# Designing a minibinder against a bacterial kinase

Our target is a kinase from Pseudomonadota, or possibly one domain of it: MLMVLGGLPGTGKTTIARELAARFPCAYLRIDTIEQALIRSAALEEVGPAGYAVACELARSNLALGMSVIADCVNPLPVTREAWRAVAASTSSGLLELEIVCSDPVEHRRRVESRKADISGHVPPTWEAVARHEYEAWTTSRLVIDSAVVSASEAATLILDRPRSQAAGE

Our starting point is a minibinder of 72 residues: MASKADVREIARLISEAQEEDPDRGIYNAFAAIEEYAKTSNSPVAQRFLERFPDRDEKLTVQEVFRVLRELA

This is the structural model for those sequences.
Amino acid sequence: MLMVLGGLPGTGKTTIARELAARFPCAYLRIDTIEQALIRSAALEEVGPAGYAVACELARSNLALGMSVIADCVNPLPVTREAWRAVAASTSSGLLELEIVCSDPVEHRRRVESRKADISGHVPPTWEAVARHEYEAWTTSRLVIDSAVVSASEAATLILDRPRSQAAGE
Amino acid sequence: MASKADVREIARLISEAQEEDPDRGIYNAFAAIEEYAKTSNSPVAQRFLERFPDRDEKLTVQEVFRVLRELA
């Protein structure tokens, strides 16, 4: 199964992704980690779409081996969302698309501004960068989780307790 | 004053309805929450529903969750 956790920086998607990853065997792919490794290794200033391209191929390989995958990324555009759908389709895998939001703008800003770097070389974004981040509204099916309403543990329970016999299997 | 269990159930109903139907999920969530309010006799669910007397088609998921957070 492929689980894609999307959302702006500071919404708690990485915290929820790690909580999910602790509860079952999976490959955890964080696009920020991949991008920082590419930048550091190749002395690049930017990687363009390469982070998503690498993550999609790693996801495809793991899914083909029967390993579940959690992808952790902003997932801001129809093109990135469609790329993950193509990965799931090409491996005949179940797909769960998540949108992590924080409905409390004061708390969201606080999380962004108090965030510490947890990836070598990665500088967490400013609130201004998050506020202007390219992020297209979703027009397709996704599971919306509000991290201002539920904790990461509660979110993981909501995600894993979904009816599985009719939806995606697992 | 809100029950944590009621807040979690309403959040789940919103999340699942939106996943099932991205165009009408918010409206479908209201139907599910009305049923929950009746069967559980939940004051939180009643108060939540009272915040939306006109269920305008332009309601966003973020607006609906914001109201739930304020009741939590």
């Amino acid at each position: 199964m492929l689980m894609v956790l999307g959302g702006l920086p500071g919404t708690g998607k990485t915290t929820i992704a790690r909580e999910l990853a602790a509860r079952f065997p999976c490959a955890y792919l964080r696009i920020d980690t991949i991008e920082q490794a590419l930048i550091r290794s190749a002395a690049l200033e930017e990687v363009g779409p390469a982070g998503y391209a690498v993550a999609c191929e790693l996801a495809r390989s793991n899914l083909a081996l029967g390993m579940s995958v959690i992808a952790d990324c902003v997932n801001p555009l129809p093109v990135t969302r469609e790329a993950w759908r193509a990965v799931a389709a090409s491996t005949s895998s179940g797909l769960l698309e998540l949108e992590i939001v924080c409905s409390d703008p004061v708390e969201h800003r606080r999380r962004v501004e108090s965030r510490k770097a947890d990836i070598s070389g990665h500088v967490p974004p400013t609130w201004e960068a998050v506020a202007r981040h390219e992020y297209e509204a979703w027009t397709t099916s996704r599971l919306v989780i509000d991290s201002a309403v539920v904790s990461a543990s509660e979110a993981a329970t909501l995600i894993l307790d979904r009816p599985r016999s009719q939806a995606a299997g697992e | 004053m809100a029950s944590k269990a009621d807040v979690r159930e309403i959040a789940r109903l919103i999340s699942e309805a939106q996943e099932e139907d991205p165009d009408r999920g918010i409206y479908n969530a209201f139907a599910a929450i009305e049923e929950y309010a009746k069967t559980s006799n939940s004051p939180v669910a009643q108060r939540f529903l009272e915040r939306f007397p006109d269920r305008d088609e332009k309601l966003t998921v973020q607006e609906v969750f914001r109201v739930l957070r304020e009741l939590a």

The site lies mostly toward the target's C-terminus. It takes in strand residues Glu99, Val101 and Leu143 through Asp146, with Glu154 and Leu158 on a helix. Around them are loop residues: Ser103, Asp104, Trp138 through Arg142, Ala148 through Ser151, and Arg162.

Every structure and outcome here comes from computation, and none from experiment. In each round we make a swap in the current lead, the best design so far, and compare the two. We begin with a binder that the modelling cannot place on the target with any confidence.

## The binder's helices and a loop

We open with Arg69His, in the binder's fourth helix, and predicted binding is reduced. Histidine is shorter than arginine and usually neutral, but neither design has a dependable placement, so we cannot point to a lost contact.

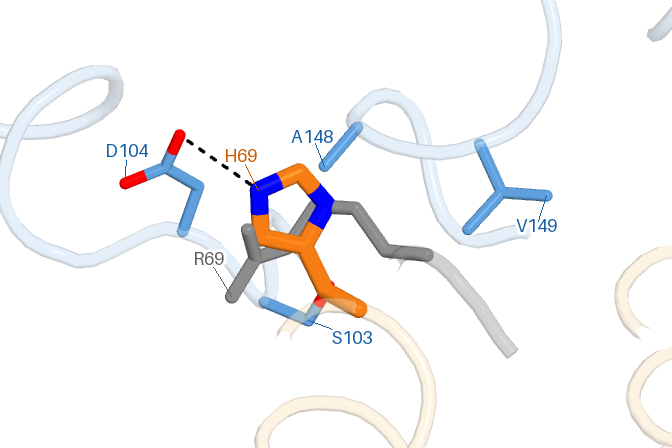
Arg69His beside target Ser103, Asp104, Ala148 and Val149, with the old side chain gray, the new one orange and the target's residues blue. These views use one predicted model apiece and draw its polar contacts as dashes; some don't hold up in repeat predictions, and the text doesn't count them.

Next is Asp23Ser, in the loop after the first helix. The modelled interaction gets weaker. A negative charge gives way to a small hydroxyl group, and the binder's position remains uncertain.

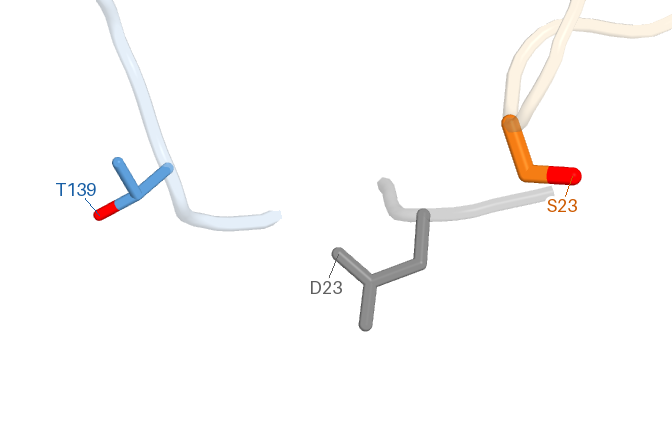
Asp23Ser, shown with target Thr139.

Back on the fourth helix, Val61Ser is predicted to bind worse. Serine is smaller and more polar than valine, so it offers less hydrophobic surface, though we have no trustworthy complex in which to check that explanation.

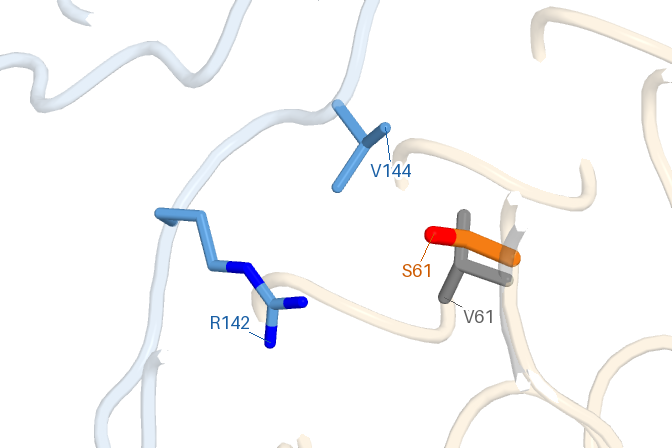
Val61Ser with Arg142 and Val144 of the target.

With Phe65Leu, a turn further along, the modelled interface deteriorates. The side chain stays hydrophobic but loses its broad, flat ring. Once again, no contacts are reliable enough to interpret.

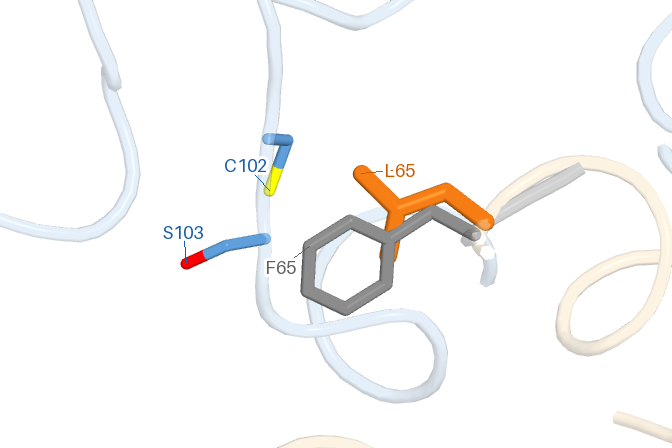
Phe65Leu near target Cys102 and Ser103, with the old binder laid onto the new pose.

Glu19Ile takes us to the first helix, and this variant is predicted to bind more weakly. It replaces an acid with a branched hydrocarbon that cannot form salt bridges, and the docking stays unresolved.

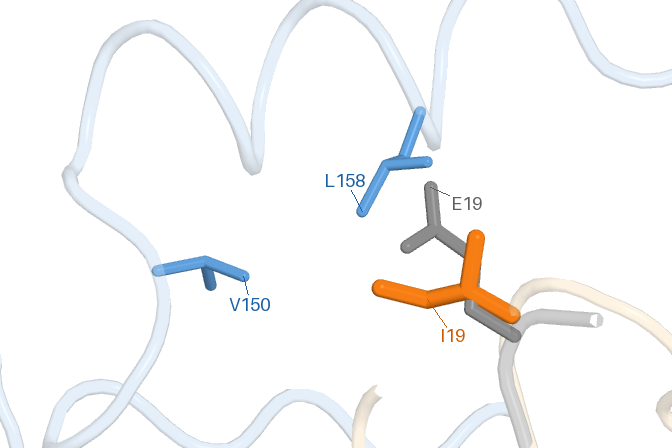
Glu19Ile near target Val150 and Leu158, the old binder superimposed on the new pose.

We return to binder position 61 with Val61Phe, which reduces predicted binding. Both a small polar residue and a large aromatic one have now fallen short of valine. Its compact, nonpolar shape may matter, although neither variant gives us a structure to rely on.

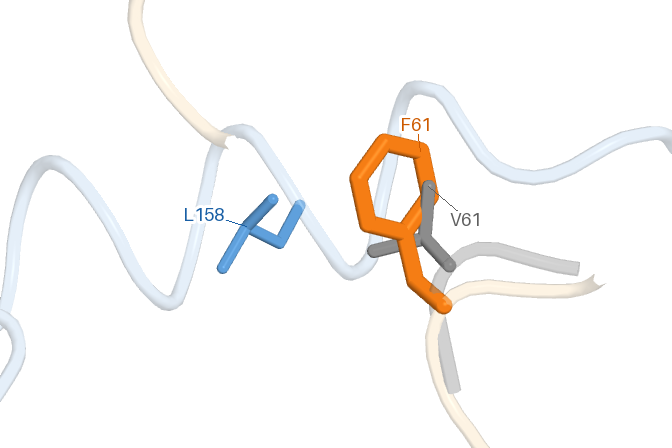
Val61Phe and target Leu158, with the old binder overlaid on the new pose.

For Arg66Asn, also on the fourth helix, the modelled interaction gets weaker. A long, positive side chain becomes a short, neutral amide. Without a settled placement, the cause stays open.

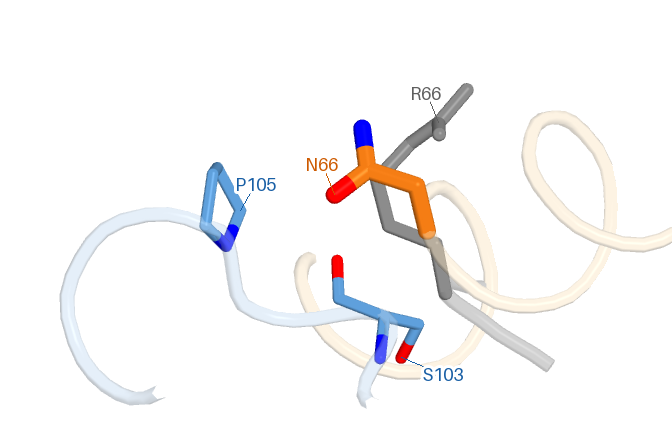
Arg66Asn alongside target Ser103 and Pro105.

Leu68Met is predicted to bind worse as well. Methionine is about as large as leucine but unbranched and more flexible. We still cannot say where this helix meets the target.

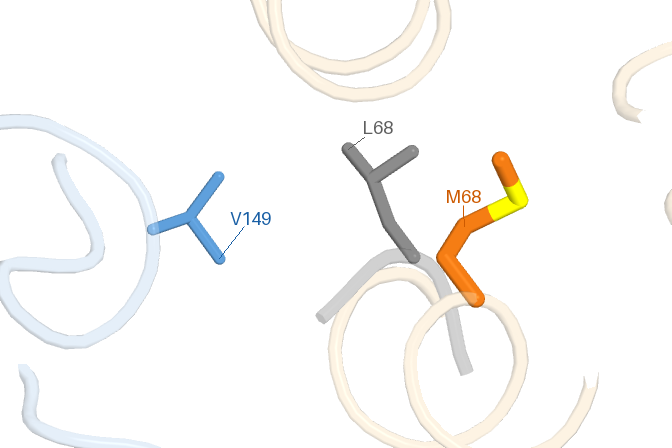
Leu68Met, drawn with target Val149.

## Binder position 62

Now we try Gln62Asn, near the start of the fourth helix, and predicted binding is essentially unchanged. The same amide on a shorter stalk leaves the placement uncertain. The starting design remains the current lead.

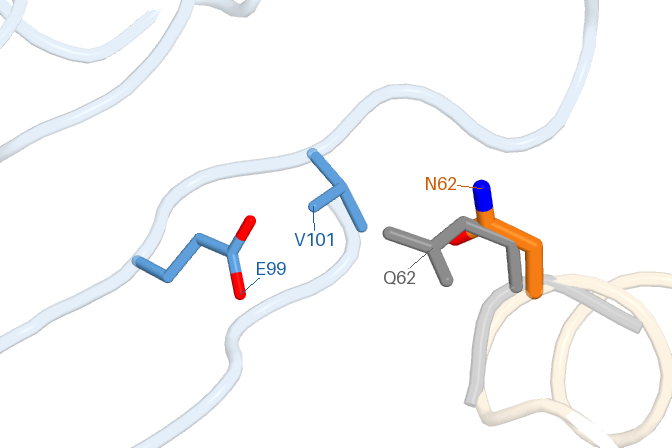
Gln62Asn with target Glu99 and Val101.

At the same position, Gln62Tyr is predicted to bind far more tightly. Where the glutamine design had no dependable placement, this one docks convincingly. Tyr62 forms hydrogen bonds with the target's Glu99 and Arg142, and rests against Glu99 and Val101.

Why might tyrosine suit this spot? The target presents a hydrophobic valine among charged side chains. An aromatic ring can cover the nonpolar surface, while the hydroxyl at its tip can both donate and accept hydrogen bonds. Glutamine and asparagine have polar tips too, but they lack the ring and its reach. We carry Tyr62 forward in the current lead, and we now have contacts to reason from.

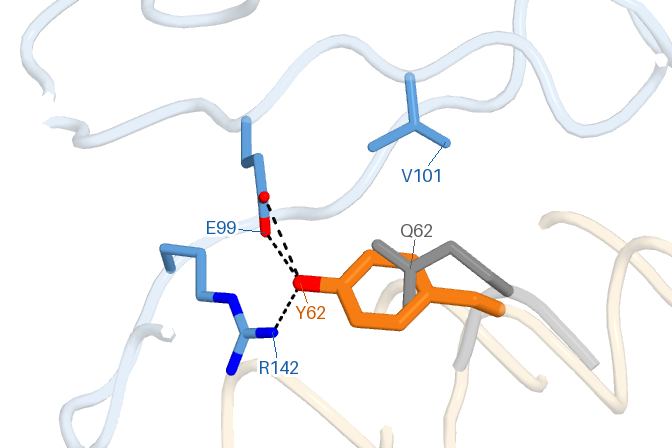
Gln62Tyr among target Glu99, Val101 and Arg142.

## The surface around target Leu158

On the binder's first helix we make Arg12Trp, and the modelled interface deteriorates. Arg12 lies against the target's Leu158. Tryptophan keeps that contact and adds Leu143, Ile145 and Arg162, but over on the fourth helix, binder Leu68 loses touch with target Val149. Perhaps the bulky ring shifts the way the whole binder sits. A residue can touch more of the target while the design as a whole does less well.

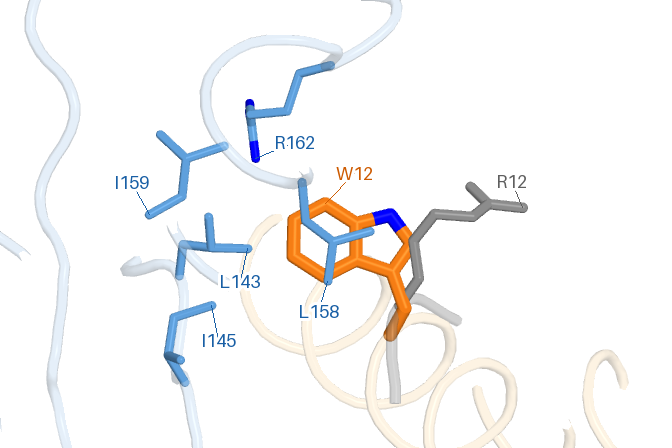
Arg12Trp surrounded by target Leu143, Ile145, Leu158, Ile159 and Arg162.

Arg12Gln also reduces predicted binding. Glutamine meets target Leu158 just as arginine does, so the contacts alone do not explain the difference.

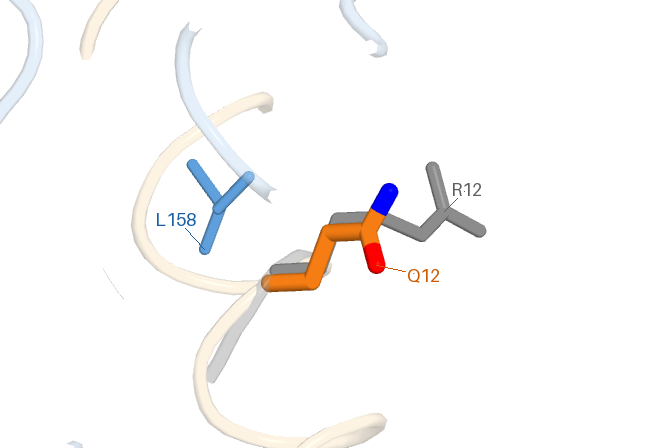
Arg12Gln next to target Leu158.

With Arg12Glu, the modelled interaction gets much weaker. The contact with Leu158 can no longer be assigned, because the entire placement becomes uncertain. Look at the series: two neutral residues cost something, and a negative one costs much more. A plausible reading is that positive charge helps here, with the target's Glu154 one helical turn from Leu158, even though Arg12 makes no salt bridge of its own. We keep the arginine.

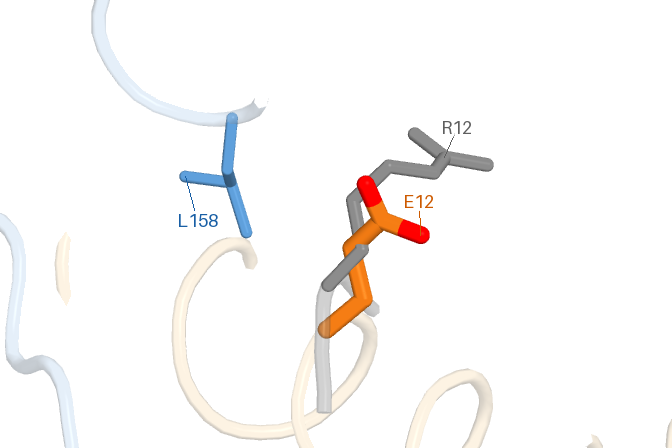
Arg12Glu, shown with target Leu158.

## The strand at target Val144 and Asp146

Phe65Gln, on the fourth helix, is predicted to bind far worse. In the current lead, the phenylalanine ring lies across the target's Val144 and Asp146. With glutamine, the binder no longer docks convincingly. A flexible polar amide is probably a poor substitute for a flat hydrophobic face against this strand.

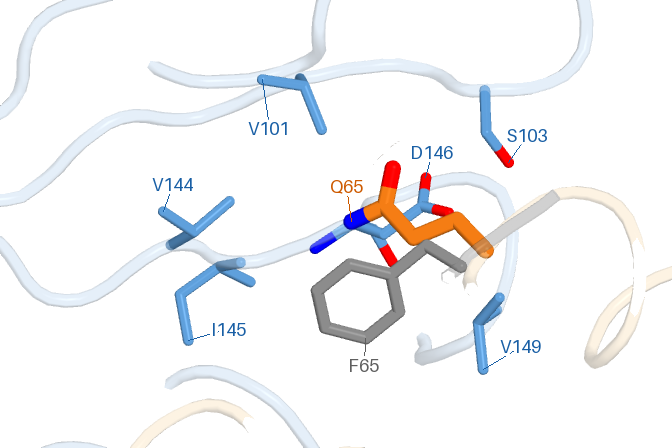
Phe65Gln with target Val101, Ser103, Val144, Ile145, Asp146 and Val149, the variant laid onto the earlier design's pose.

Then comes Phe65Ala, and predicted binding drops sharply. Only a methyl group is left where the ring covered Val144 and Asp146, and confidence in the placement disappears again. Recall that leucine also fell short in the starting design. Together, these swaps suggest that the ring's size and shape matter as well as its hydrophobicity, and Phe65 stays.

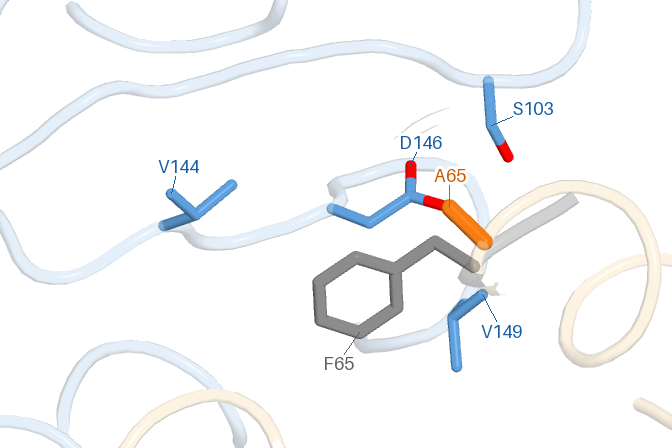
Phe65Ala with target Ser103, Val144, Asp146 and Val149, the variant superimposed on the earlier design's pose.

## The patch at target Ser141 and Arg162

We revisit the first helix with Glu19Asp, and the modelled interface improves. Aspartate does everything glutamate did: its backbone hydrogen-bonds to target Ser141, it sits against Arg142 and Leu143, and it forms a salt bridge with Arg162.

What changes is a neighbour. The binder's Glu16 now contacts Arg162 and makes its own salt bridge to it. The shorter acid at position 19 may leave room for both carboxylates to engage that arginine. A preference for a short acid would also fit the earlier result with isoleucine, which removed the charge altogether. Asp19 joins Tyr62 in the current lead.

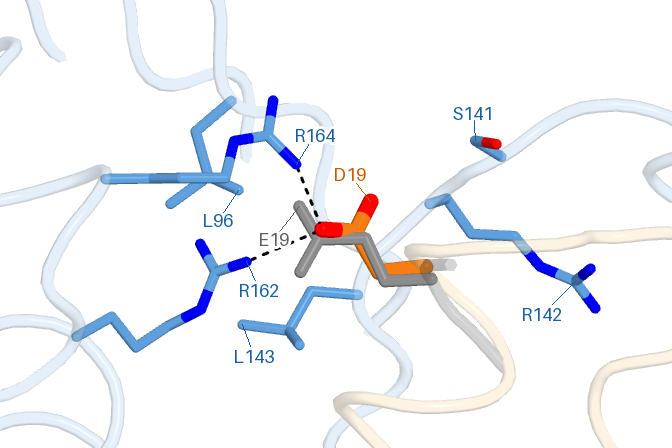
Glu19Asp with target Leu96, Ser141, Arg142, Leu143, Arg162 and Arg164.

## Around target Val149

On the fourth helix, Leu68Ala makes the modelled interaction much weaker. Leu68 makes a hydrophobic contact with the target's Val149, and with alanine the binder has no reliable placement. Alanine is probably too short to reach that valine, though leucine could also be supporting the binder's own fold. Since methionine did less well earlier, the branched shape may count along with the length. We keep Leu68.

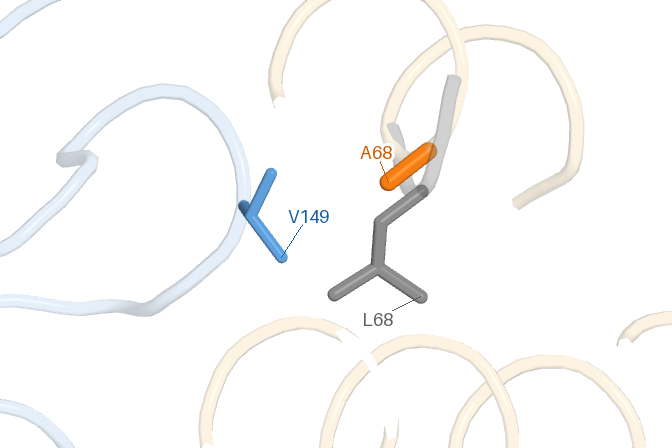
Leu68Ala opposite target Val149.

Near the binder's N-terminus, Lys4Arg is predicted to bind better. Lysine has no consistent contact with the target. Arginine forms a hydrogen bond to the backbone of target Val149 and a salt bridge with Glu154. Both residues are positive, so the likely advantage is geometry: arginine reaches a little further, and its flat guanidinium group can donate hydrogen bonds in several directions at once. Arg4 goes into the current lead.

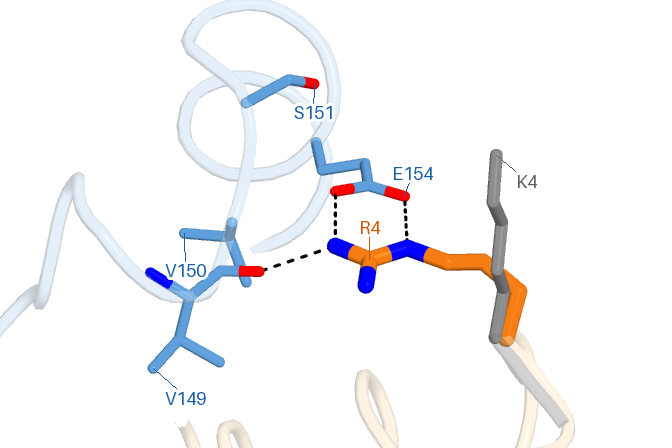
Lys4Arg with target Val149, Val150, Ser151 and Glu154.

## What this target asks of a binder

The best design overall is Lys4Arg+Glu19Asp+Gln62Tyr. It has a confidently modelled interface and is predicted to bind far better than our starting point.

Here is its sequence: MASRADVREIARLISEAQDEDPDRGIYNAFAAIEEYAKTSNSPVAQRFLERFPDRDEKLTVYEVFRVLRELA

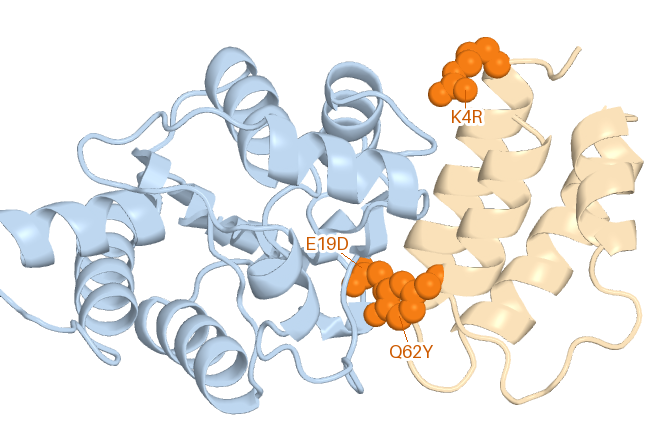
The whole final complex, with the target pale blue, the binder pale orange and the side chains that differ from the start as orange spheres.

The predictions favor a binder that presents two helices with different jobs. The fourth helix supplies most of the aromatic and hydrophobic contact. It calls for tyrosine at 62, bridging target Glu99 and Arg142 while covering Val101; phenylalanine at 65, over Val144 and Asp146; and leucine at 68, against Val149. Binder Val61 also touches Val144, and Arg69 hydrogen-bonds to Ser103 while lying along Asp104, Ala148 and Val149. The case for those two is more tentative, because they were varied only while the placement was uncertain.

Along the first helix, the predictions favor matching the target's charges. Arginines at binder positions 4 and 8 pair with Glu154, and Arg12 rests on Leu158. Further along, Glu16 and the shorter Asp19 share the target's Arg162. Binder Ser15 touches Leu143 and hydrogen-bonds to the backbone of Val144, while Pro22, in the following loop, sits against Thr140 and Ser141. Positions 8, 15, 16 and 22 were never swapped, so their roles rest on the modelled structure alone.

Finally, the predictions argue against a smaller or polar residue at binder position 65, against trimming Leu68, and against removing the acid at 19. At position 12 they disfavor giving up the arginine, even for a large ring that touches more of the target, and above all for a negative charge.